Side-chain edits in a minibinder against acyl carrier protein

Target, an acyl carrier protein from Alphaproteobacteria: MNIEEKIRTLITQNVGGVDGNAIPSDAILLEAGLDSLDTATVLLEVQEEFDITLPEGQENDFDTIAKMTKFVSNLLK

Starting binder, 89 residues: PSVFEEFKELLLEVAEEMAKENKSEKYKRFLEELEKAETEEDLEEVLKKNSEFREAFIRLSSYLRKYNPDKLTDEMKELQSRFVDAIFQ

Folding the sequences together gives this model.
């Protein structure tokens, strides 16, 4: 399962009423139905899943699936 | 009781369970700070102190949404989001 597919799965598993596979990769998560806690939860799950640490205070750098995927990909290289 | 007071009681209950089941010291330290917080501003200051408290808050809040959704009102969910917004200001 690639990085984007895993992130979409984490959204589905951790955000009630949201199908991570239905969100366009460039959609702002707040506009797609995730509130601030939902997004923070997904970011913690992403950090745990990939064994990485994302910088705090940069929420706009992770406000889409595409941005999270890119950041994870860069850190795993 | 206020929305904050009801929400704090739920957080205290979950934090106590996590401290017992998980030997992680962070939930025990967070529980101690949470008990002292009398206002929303007090809790905001606790969360701004260090990243372990912020992580604990997010995980406990997410636990409530996942396993105890019937205990959370819409107002409590709004409060959860406001705390997250405040700590990343």
């Amino acid at each position: 399962m690639n990085i984007e597919e895993k992130i979409r799965t984490l959204i589905t598993q951790n955000v009630g009423g949201v199908d991570g596979n239905a969100i366009p990769s460039d959609a702002i998560l707040l506009e797609a139905g995730l509130d601030s806690l939902d997004t923070a939860t997904v970011l913690l799950e992403v950090q745990e899943e990939f064994d990485i640490t994302l910088p705090e205070g940069q929420e706009n750098d992770f406000d889409t699936i595409a941005k999270m995927t890119k950041f994870v990909s860069n850190l795993l290289k | 009781p206020s929305v904050f007071e009801e929400f704090k009681e739920l957080l205290l209950e979950v934090a106590e369970e996590m401290a017992k089941e998980n030997k992680s010291e962070k939930y025990k330290r967070f529980l101690e700070e949470l008990e002292k917080a009398e206002t929303e501003e007090d809790l905001e200051e606790v969360l701004k102190k260090n990243s372990e408290f912020r992580e604990a808050f997010i995980r406990l809040s997410s636990y409530l949404r996942k396993y105890n959704p019937d205990k959370l009102t819409d107002e409590m969910k709004e409060l959860q989001s406001r705390f997250v917004d405040a700590i990343f200001q």

The site centered on a helical stretch of the target, where nonpolar Leu37, Ala40 and Leu44 lay among acidic Asp35, Asp38, Glu45 and Glu48, with Glu56 and Glu59 further along the chain. The binder faced it with helices 4 and 5. All structures and binding effects described here came from calculation, not experiment. Each design was built on and compared with the current lead, initially the starting binder.

Design 1. With p.Glu55Ile, p.Ile58Val, p.Ser62Asp and p.Arg65Val in helix 4, predicted affinity decreased sharply. The original side chains had covered target Leu37, Ala40, Thr41 and Leu44, with binder Arg65 forming salt bridges to target Asp35 and Asp38. The edited binder adopted another pose, in which Ile55, Val58 and Asp62 met target Ile52, Thr53 and Pro55, and Val65 had no lasting partner. No single edit could be blamed.

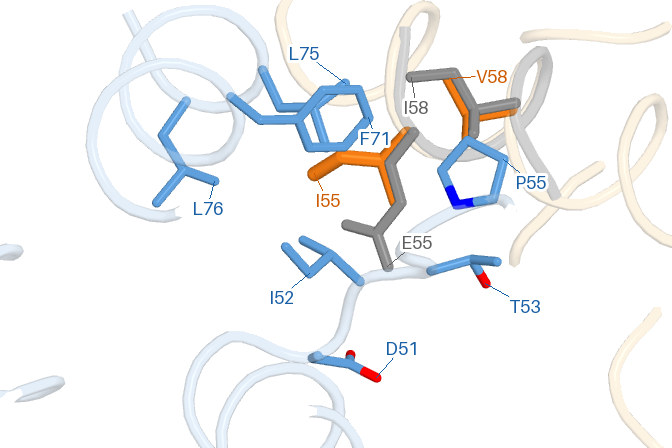
Edits p.Ile58Val and p.Glu55Ile near target Ile52, Thr53 and Pro55, with the old binder laid onto the new pose (old side chains gray, new ones orange, target residues blue). Each close-up shows one of several predicted models, with close polar atoms joined by dashes; a bond that most other predictions lack is treated as absent in the text.

Design 2. The combination of p.Arg54Lys, p.Ile58Glu, p.Arg65Glu and p.Val84Thr was expected to reduce affinity greatly. No reliable placement of the binder emerged. Its Arg54 had paired with target Glu56, and its Ile58 and Val84 had both touched target Leu37. Polar groups at that nonpolar patch and a charge reversal facing two aspartates were plausible causes.

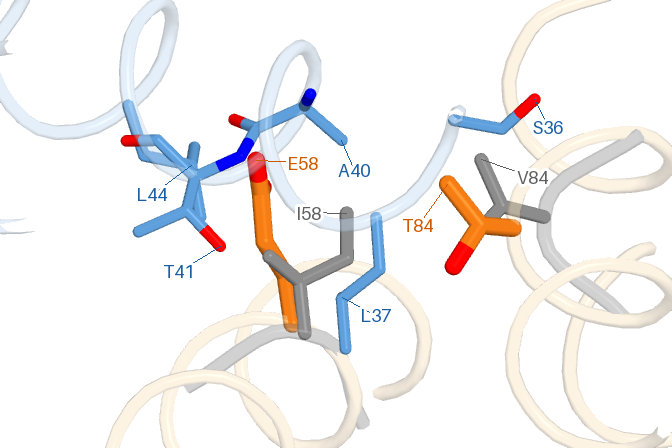
Edits p.Ile58Glu and p.Val84Thr, laid onto the earlier pose beside target Leu37, Ala40 and Leu44.

Design 3. For p.Ile58Glu, p.Arg65Lys, p.Gln80Lys and p.Val84Ala, the predicted effect was strongly negative. All four original side chains had touched target Leu37, and the binding pose became uncertain. Keeping a positive charge at binder position 65 was not enough in this combination, although lysine could not be judged separately.

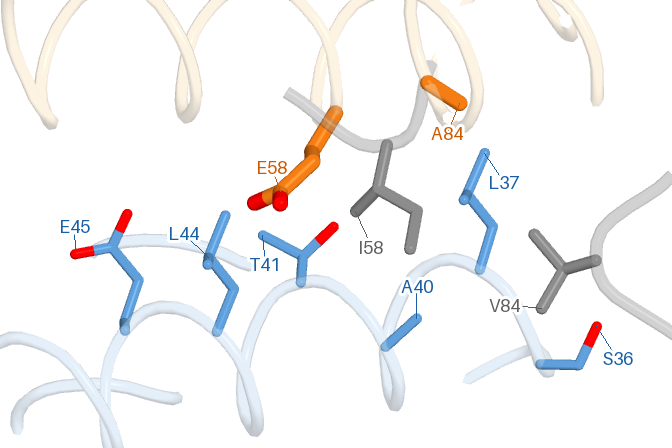
Edits p.Ile58Glu and p.Val84Ala with target Ser36, Leu37, Ala40 and Leu44.

Design 4. The helix 2 edit p.Lys28Arg left computed binding about the same. Neither side chain engaged the target consistently, and the charge was conserved.

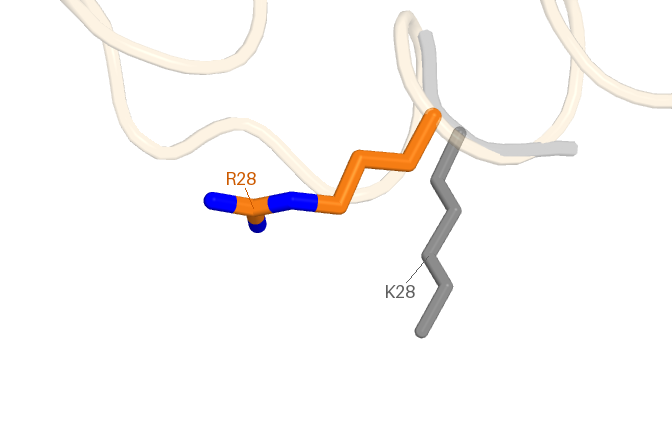
Edit p.Lys28Arg, with no target residue close enough to draw.

Design 5. With p.Phe88Arg at the end of helix 5, predicted affinity increased. Binder Phe88 had rested against target Glu59, whereas Arg88 kept that contact and added a hydrogen bond to target Thr39. A long, positively charged hydrogen-bond donor probably suited this polar, acidic edge better than an aromatic ring, although no salt bridge appeared. This design became the current lead.

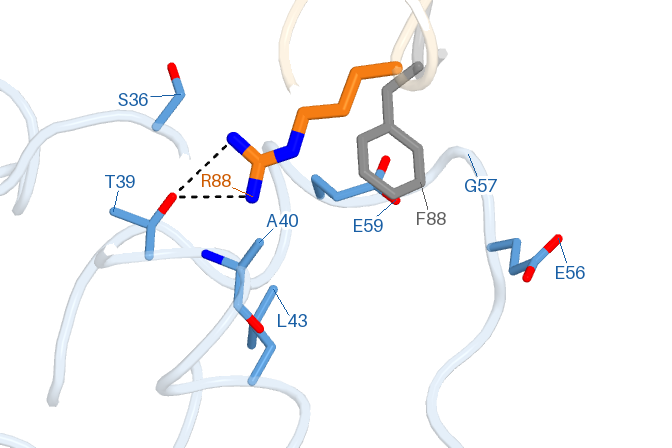
Edit p.Phe88Arg with target Thr39, Glu56 and Glu59.

Design 6. Computed binding went down steeply with p.Arg65Pro. Binder Arg65 had bridged target Asp35 and Asp38 while lying against target Leu37, and proline did neither. Hydrogen bonds from binder Ser81 to target Asp35 and from binder Arg88 to target Thr39 also disappeared. Beyond removing the charge, proline may have strained helix 4.

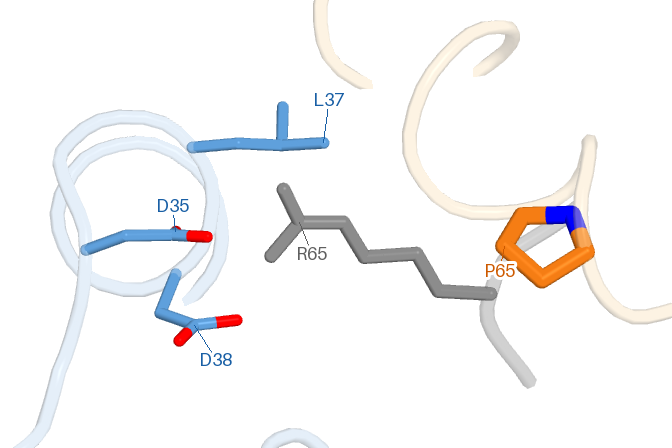
Edit p.Arg65Pro with target Asp35, Leu37 and Asp38.

Design 7. The variant with p.Arg65His, p.Ser81Arg, p.Val84Asp and p.Arg88Met was expected to be a much weaker binder. Its His65 touched target Leu37 but formed no salt bridges, and its Asp84 put a charge against the same leucine. Binder Arg81 lost the serine's hydrogen bond, while Met88 met target Thr39 and Ala40 without one. Binder Ile58 and Ser62 also lost contact with target Leu37 and Thr41, respectively, so the disruption spread beyond the edited positions.

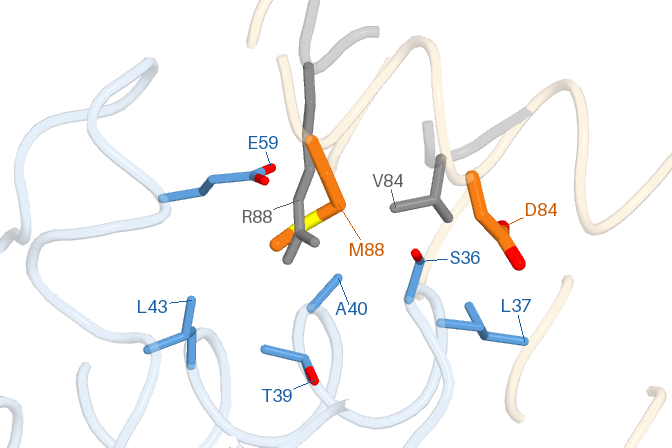
Edits p.Arg88Met and p.Val84Asp with target Leu37, Thr39, Ala40 and Glu59.

Design 8. Together, p.Phe4Tyr, p.Asn22Leu, p.Ser62Ala and p.Ser81Ala had a roughly neutral predicted effect. The first two lay in helix 1, without persistent target contacts. Binder Ala62 touched target Thr41 as serine had, and Ala81 stayed against target Asp35 without the hydrogen bond. Neither hydroxyl appeared essential, and the current lead was retained.

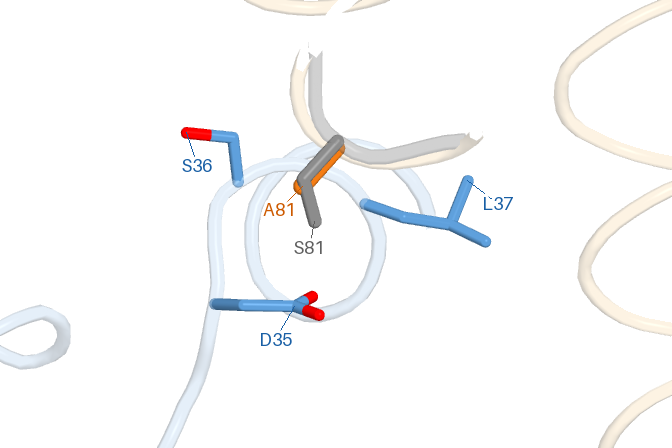
Edit p.Ser81Ala with target Asp35, Ser36 and Leu37.

Design 9. The single edit p.Arg65Ala was expected to reduce affinity substantially. Alanine formed no salt bridges and only grazed target Leu37. Binder Ile58 also left that leucine, and the hydrogen bonds of binder Ser81 and Arg88 were lost. Because alanine suits helices, the result pointed to the missing arginine side chain, which seemed to hold neighboring contacts in place.

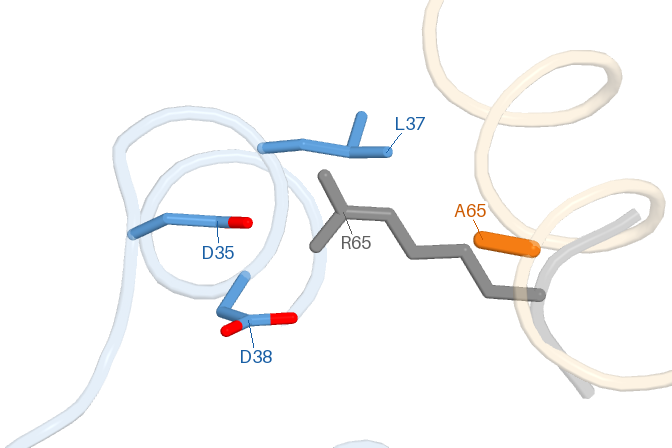
Edit p.Arg65Ala with target Asp35, Leu37 and Asp38.

Design 10. Predicted affinity decreased with p.Glu44Ile, p.Ser51Arg, p.Gln80Glu and p.Arg88Phe. Binder Arg51, in helix 4, gained a salt bridge to target Glu56 and hydrogen bonds to target Gln47 and the Leu54 backbone. However, binder Phe88 lacked the bond to target Thr39, and binder Ser81 lost its bond to target Asp35. Binder Glu80 still touched target Leu37 but brought negative charge to an acidic region, while binder position 44 remained out of contact. Undoing the edit of design 5 probably contributed, and the new bonds did not compensate.

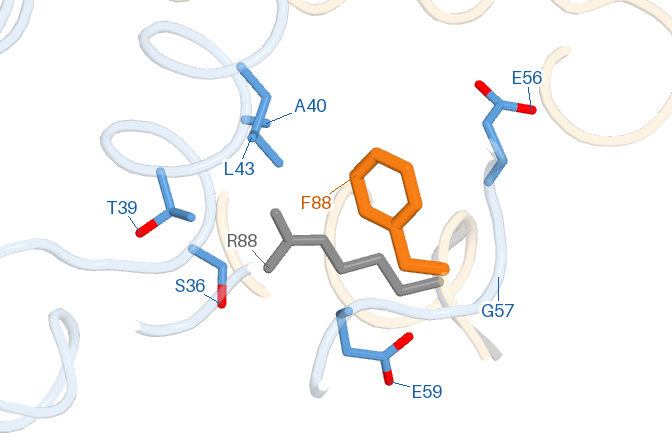
Edit p.Arg88Phe with target Thr39, Glu56 and Glu59.

Design 11. On its own, p.Ser81Ala made little difference to predicted affinity. Alanine replaced the hydrogen bond to target Asp35 with simple contact. As design 8 had suggested, this bond appeared dispensable, perhaps because water could satisfy the aspartate equally well.

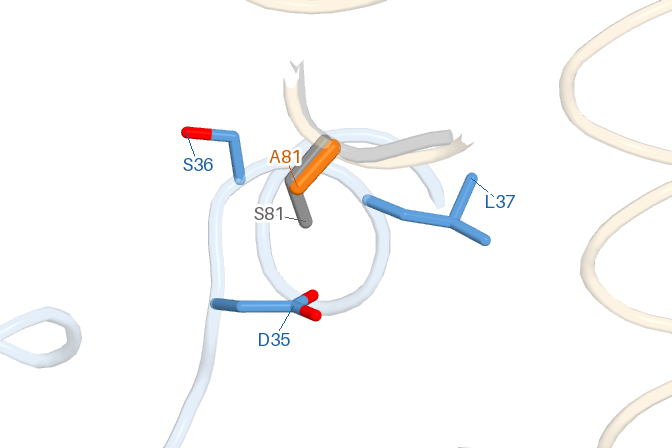
Edit p.Ser81Ala beside target Asp35, Ser36 and Leu37.

Design 12. The predicted effect of p.Arg65Leu was negative and large. The binder could no longer be positioned with confidence. Leucine offered nonpolar bulk for target Leu37 but nothing for target Asp35 and Asp38, suggesting that bulk could not replace arginine's charged group.

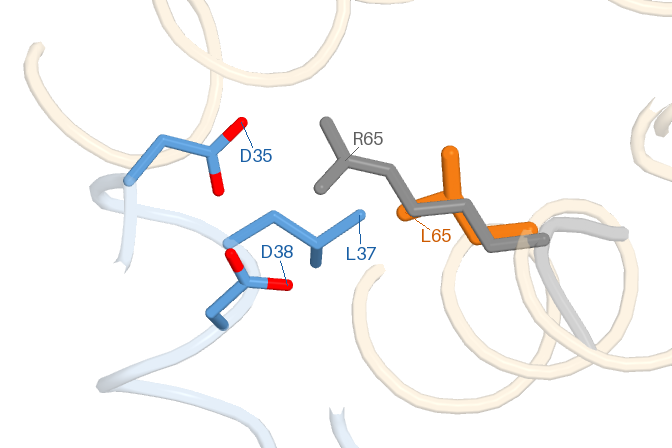
Edit p.Arg65Leu, laid onto the earlier pose beside target Asp35, Leu37 and Asp38.

Design 13. Computed binding held steady with p.Lys23Gly. This binder loop position made no sustained target contact before or after, and it seemed to tolerate the added flexibility.

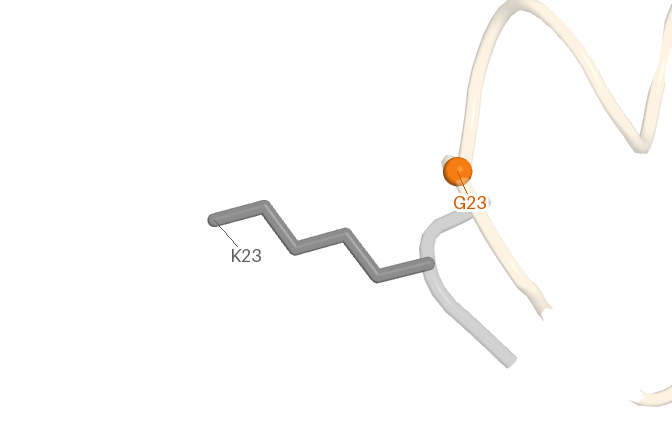
Edit p.Lys23Gly, with no target residue near enough to show.

Design 14. With p.Arg54Leu, p.Lys66Met, p.Lys77Arg and p.Arg88Lys, computed binding went down. Binder Leu54 gave up the salt bridge to target Glu56, and binder Lys88 traded the hydrogen bond with target Thr39 for a salt bridge with target Glu59. Binder Met66 settled against target Asn14, while Arg77 lost a marginal contact with target Asp35. The two lost polar bonds, along with the removal of two positive charges facing an acidic target, may have outweighed the gains.

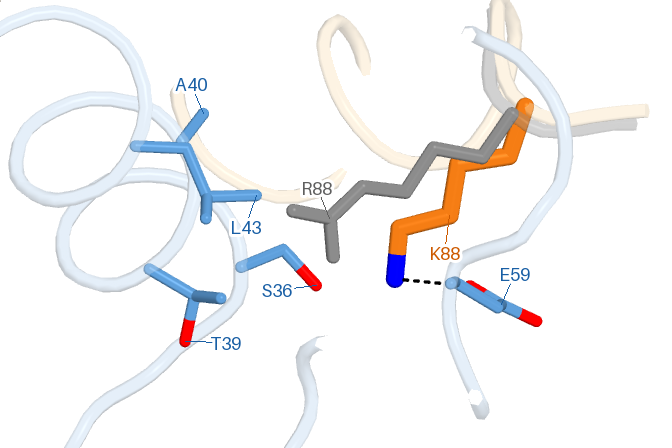
Edit p.Arg88Lys with target Thr39, Leu43 and Glu59.

Design 15. No appreciable change in affinity was expected from p.Lys20Glu. Neither residue at this helix 1 position held a contact with the target, which probably explained why a charge reversal was tolerated.

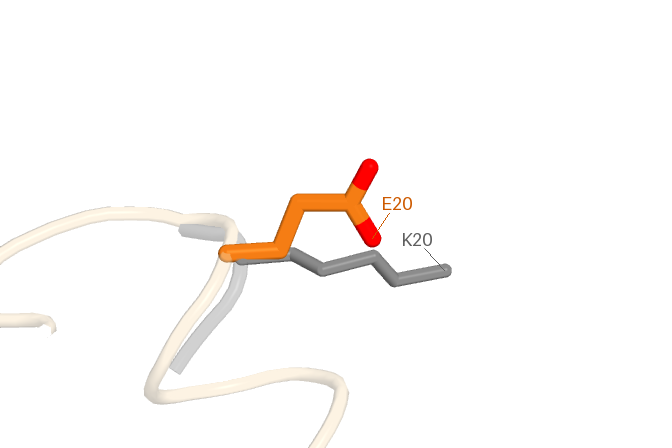
Edit p.Lys20Glu, with no target residue within drawing range.

Design 16. The helix 3 edit p.Asp42Glu left predicted affinity essentially unchanged. It lengthened an acidic side chain that stayed clear of the interface.

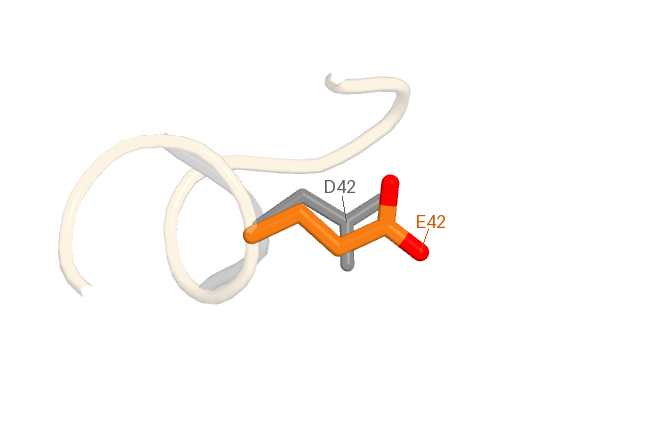
Edit p.Asp42Glu, with no target residue close enough to include.

Design 17. The set p.Glu6Gln, p.Phe7Leu, p.Glu44Val and p.Ser51Lys was expected to enhance affinity. The first three, in helices 1 and 3, had no stable target contacts, and binder Lys51 only brushed target Thr53 and Glu56. Binder Ser81 moved its hydrogen bond from target Asp35 to the target Ser36 backbone. Binder Ile58 gained contact with target Thr41, but it had also done so in designs 10 and 14. The contacts therefore did not clearly explain the gain. Removing two acids and adding a lysine may have improved attraction to the acidic target, though no edit was tested alone. This design became the current lead.

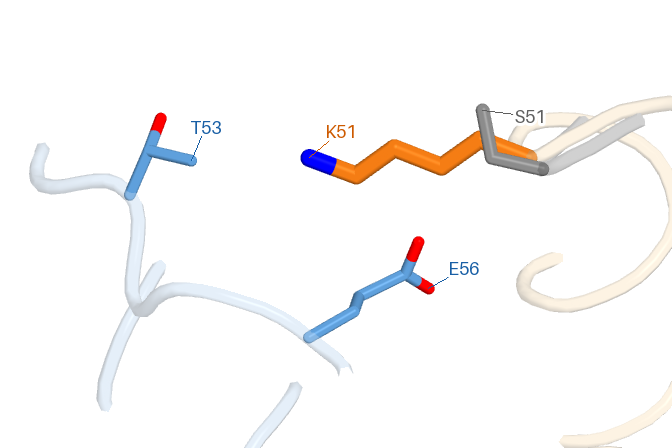
Edit p.Ser51Lys with target Thr53 and Glu56.

Design 17 was the best overall, with a confidently modelled interface and higher predicted affinity than the starting binder. It carried p.Phe88Arg from design 5, together with p.Glu6Gln, p.Phe7Leu, p.Glu44Val and p.Ser51Lys.

Final binder: PSVFEQLKELLLEVAEEMAKENKSEKYKRFLEELEKAETEEDLVEVLKKNKEFREAFIRLSSYLRKYNPDKLTDEMKELQSRFVDAIRQ

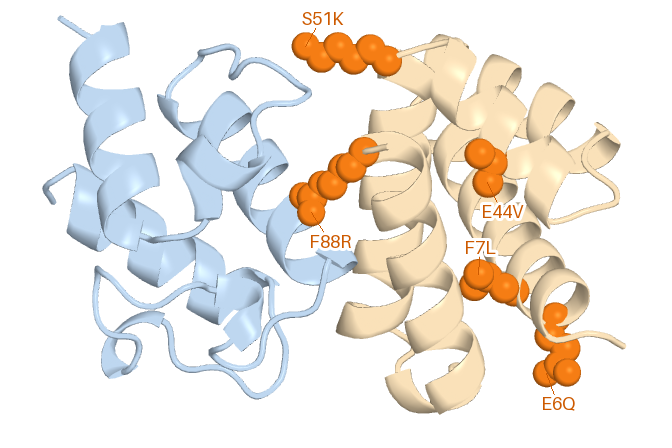
The whole final complex, with the target pale blue, the binder pale orange and side chains that differ from the start as orange spheres.

The predictions favored a nonpolar center ringed by positive side chains. The clearest preference was for arginine at binder position 65, bridging target Asp35 and Asp38 beside Leu37. Proline, alanine and leucine each caused a large predicted loss there. Arginine was also favored over phenylalanine at binder position 88, where it reached target Thr39 and Glu59. Binder Ile58 and Val84 covered the patch formed by target Leu37, Ala40 and Leu44, and binder Arg54 paired with target Glu56, although these three were only changed alongside other edits. Binder Arg59, paired with target Glu45 and Glu48, and binder Asp85, bonded to target Ser36, were never varied.

Small side chains, either serine or alanine, sufficed at binder positions 62 and 81, and single edits away from the interface had little computed effect. The predictions argued most firmly against replacing binder Arg65, and more tentatively against placing acidic residues on the nonpolar patch or stripping positive charge from its rim.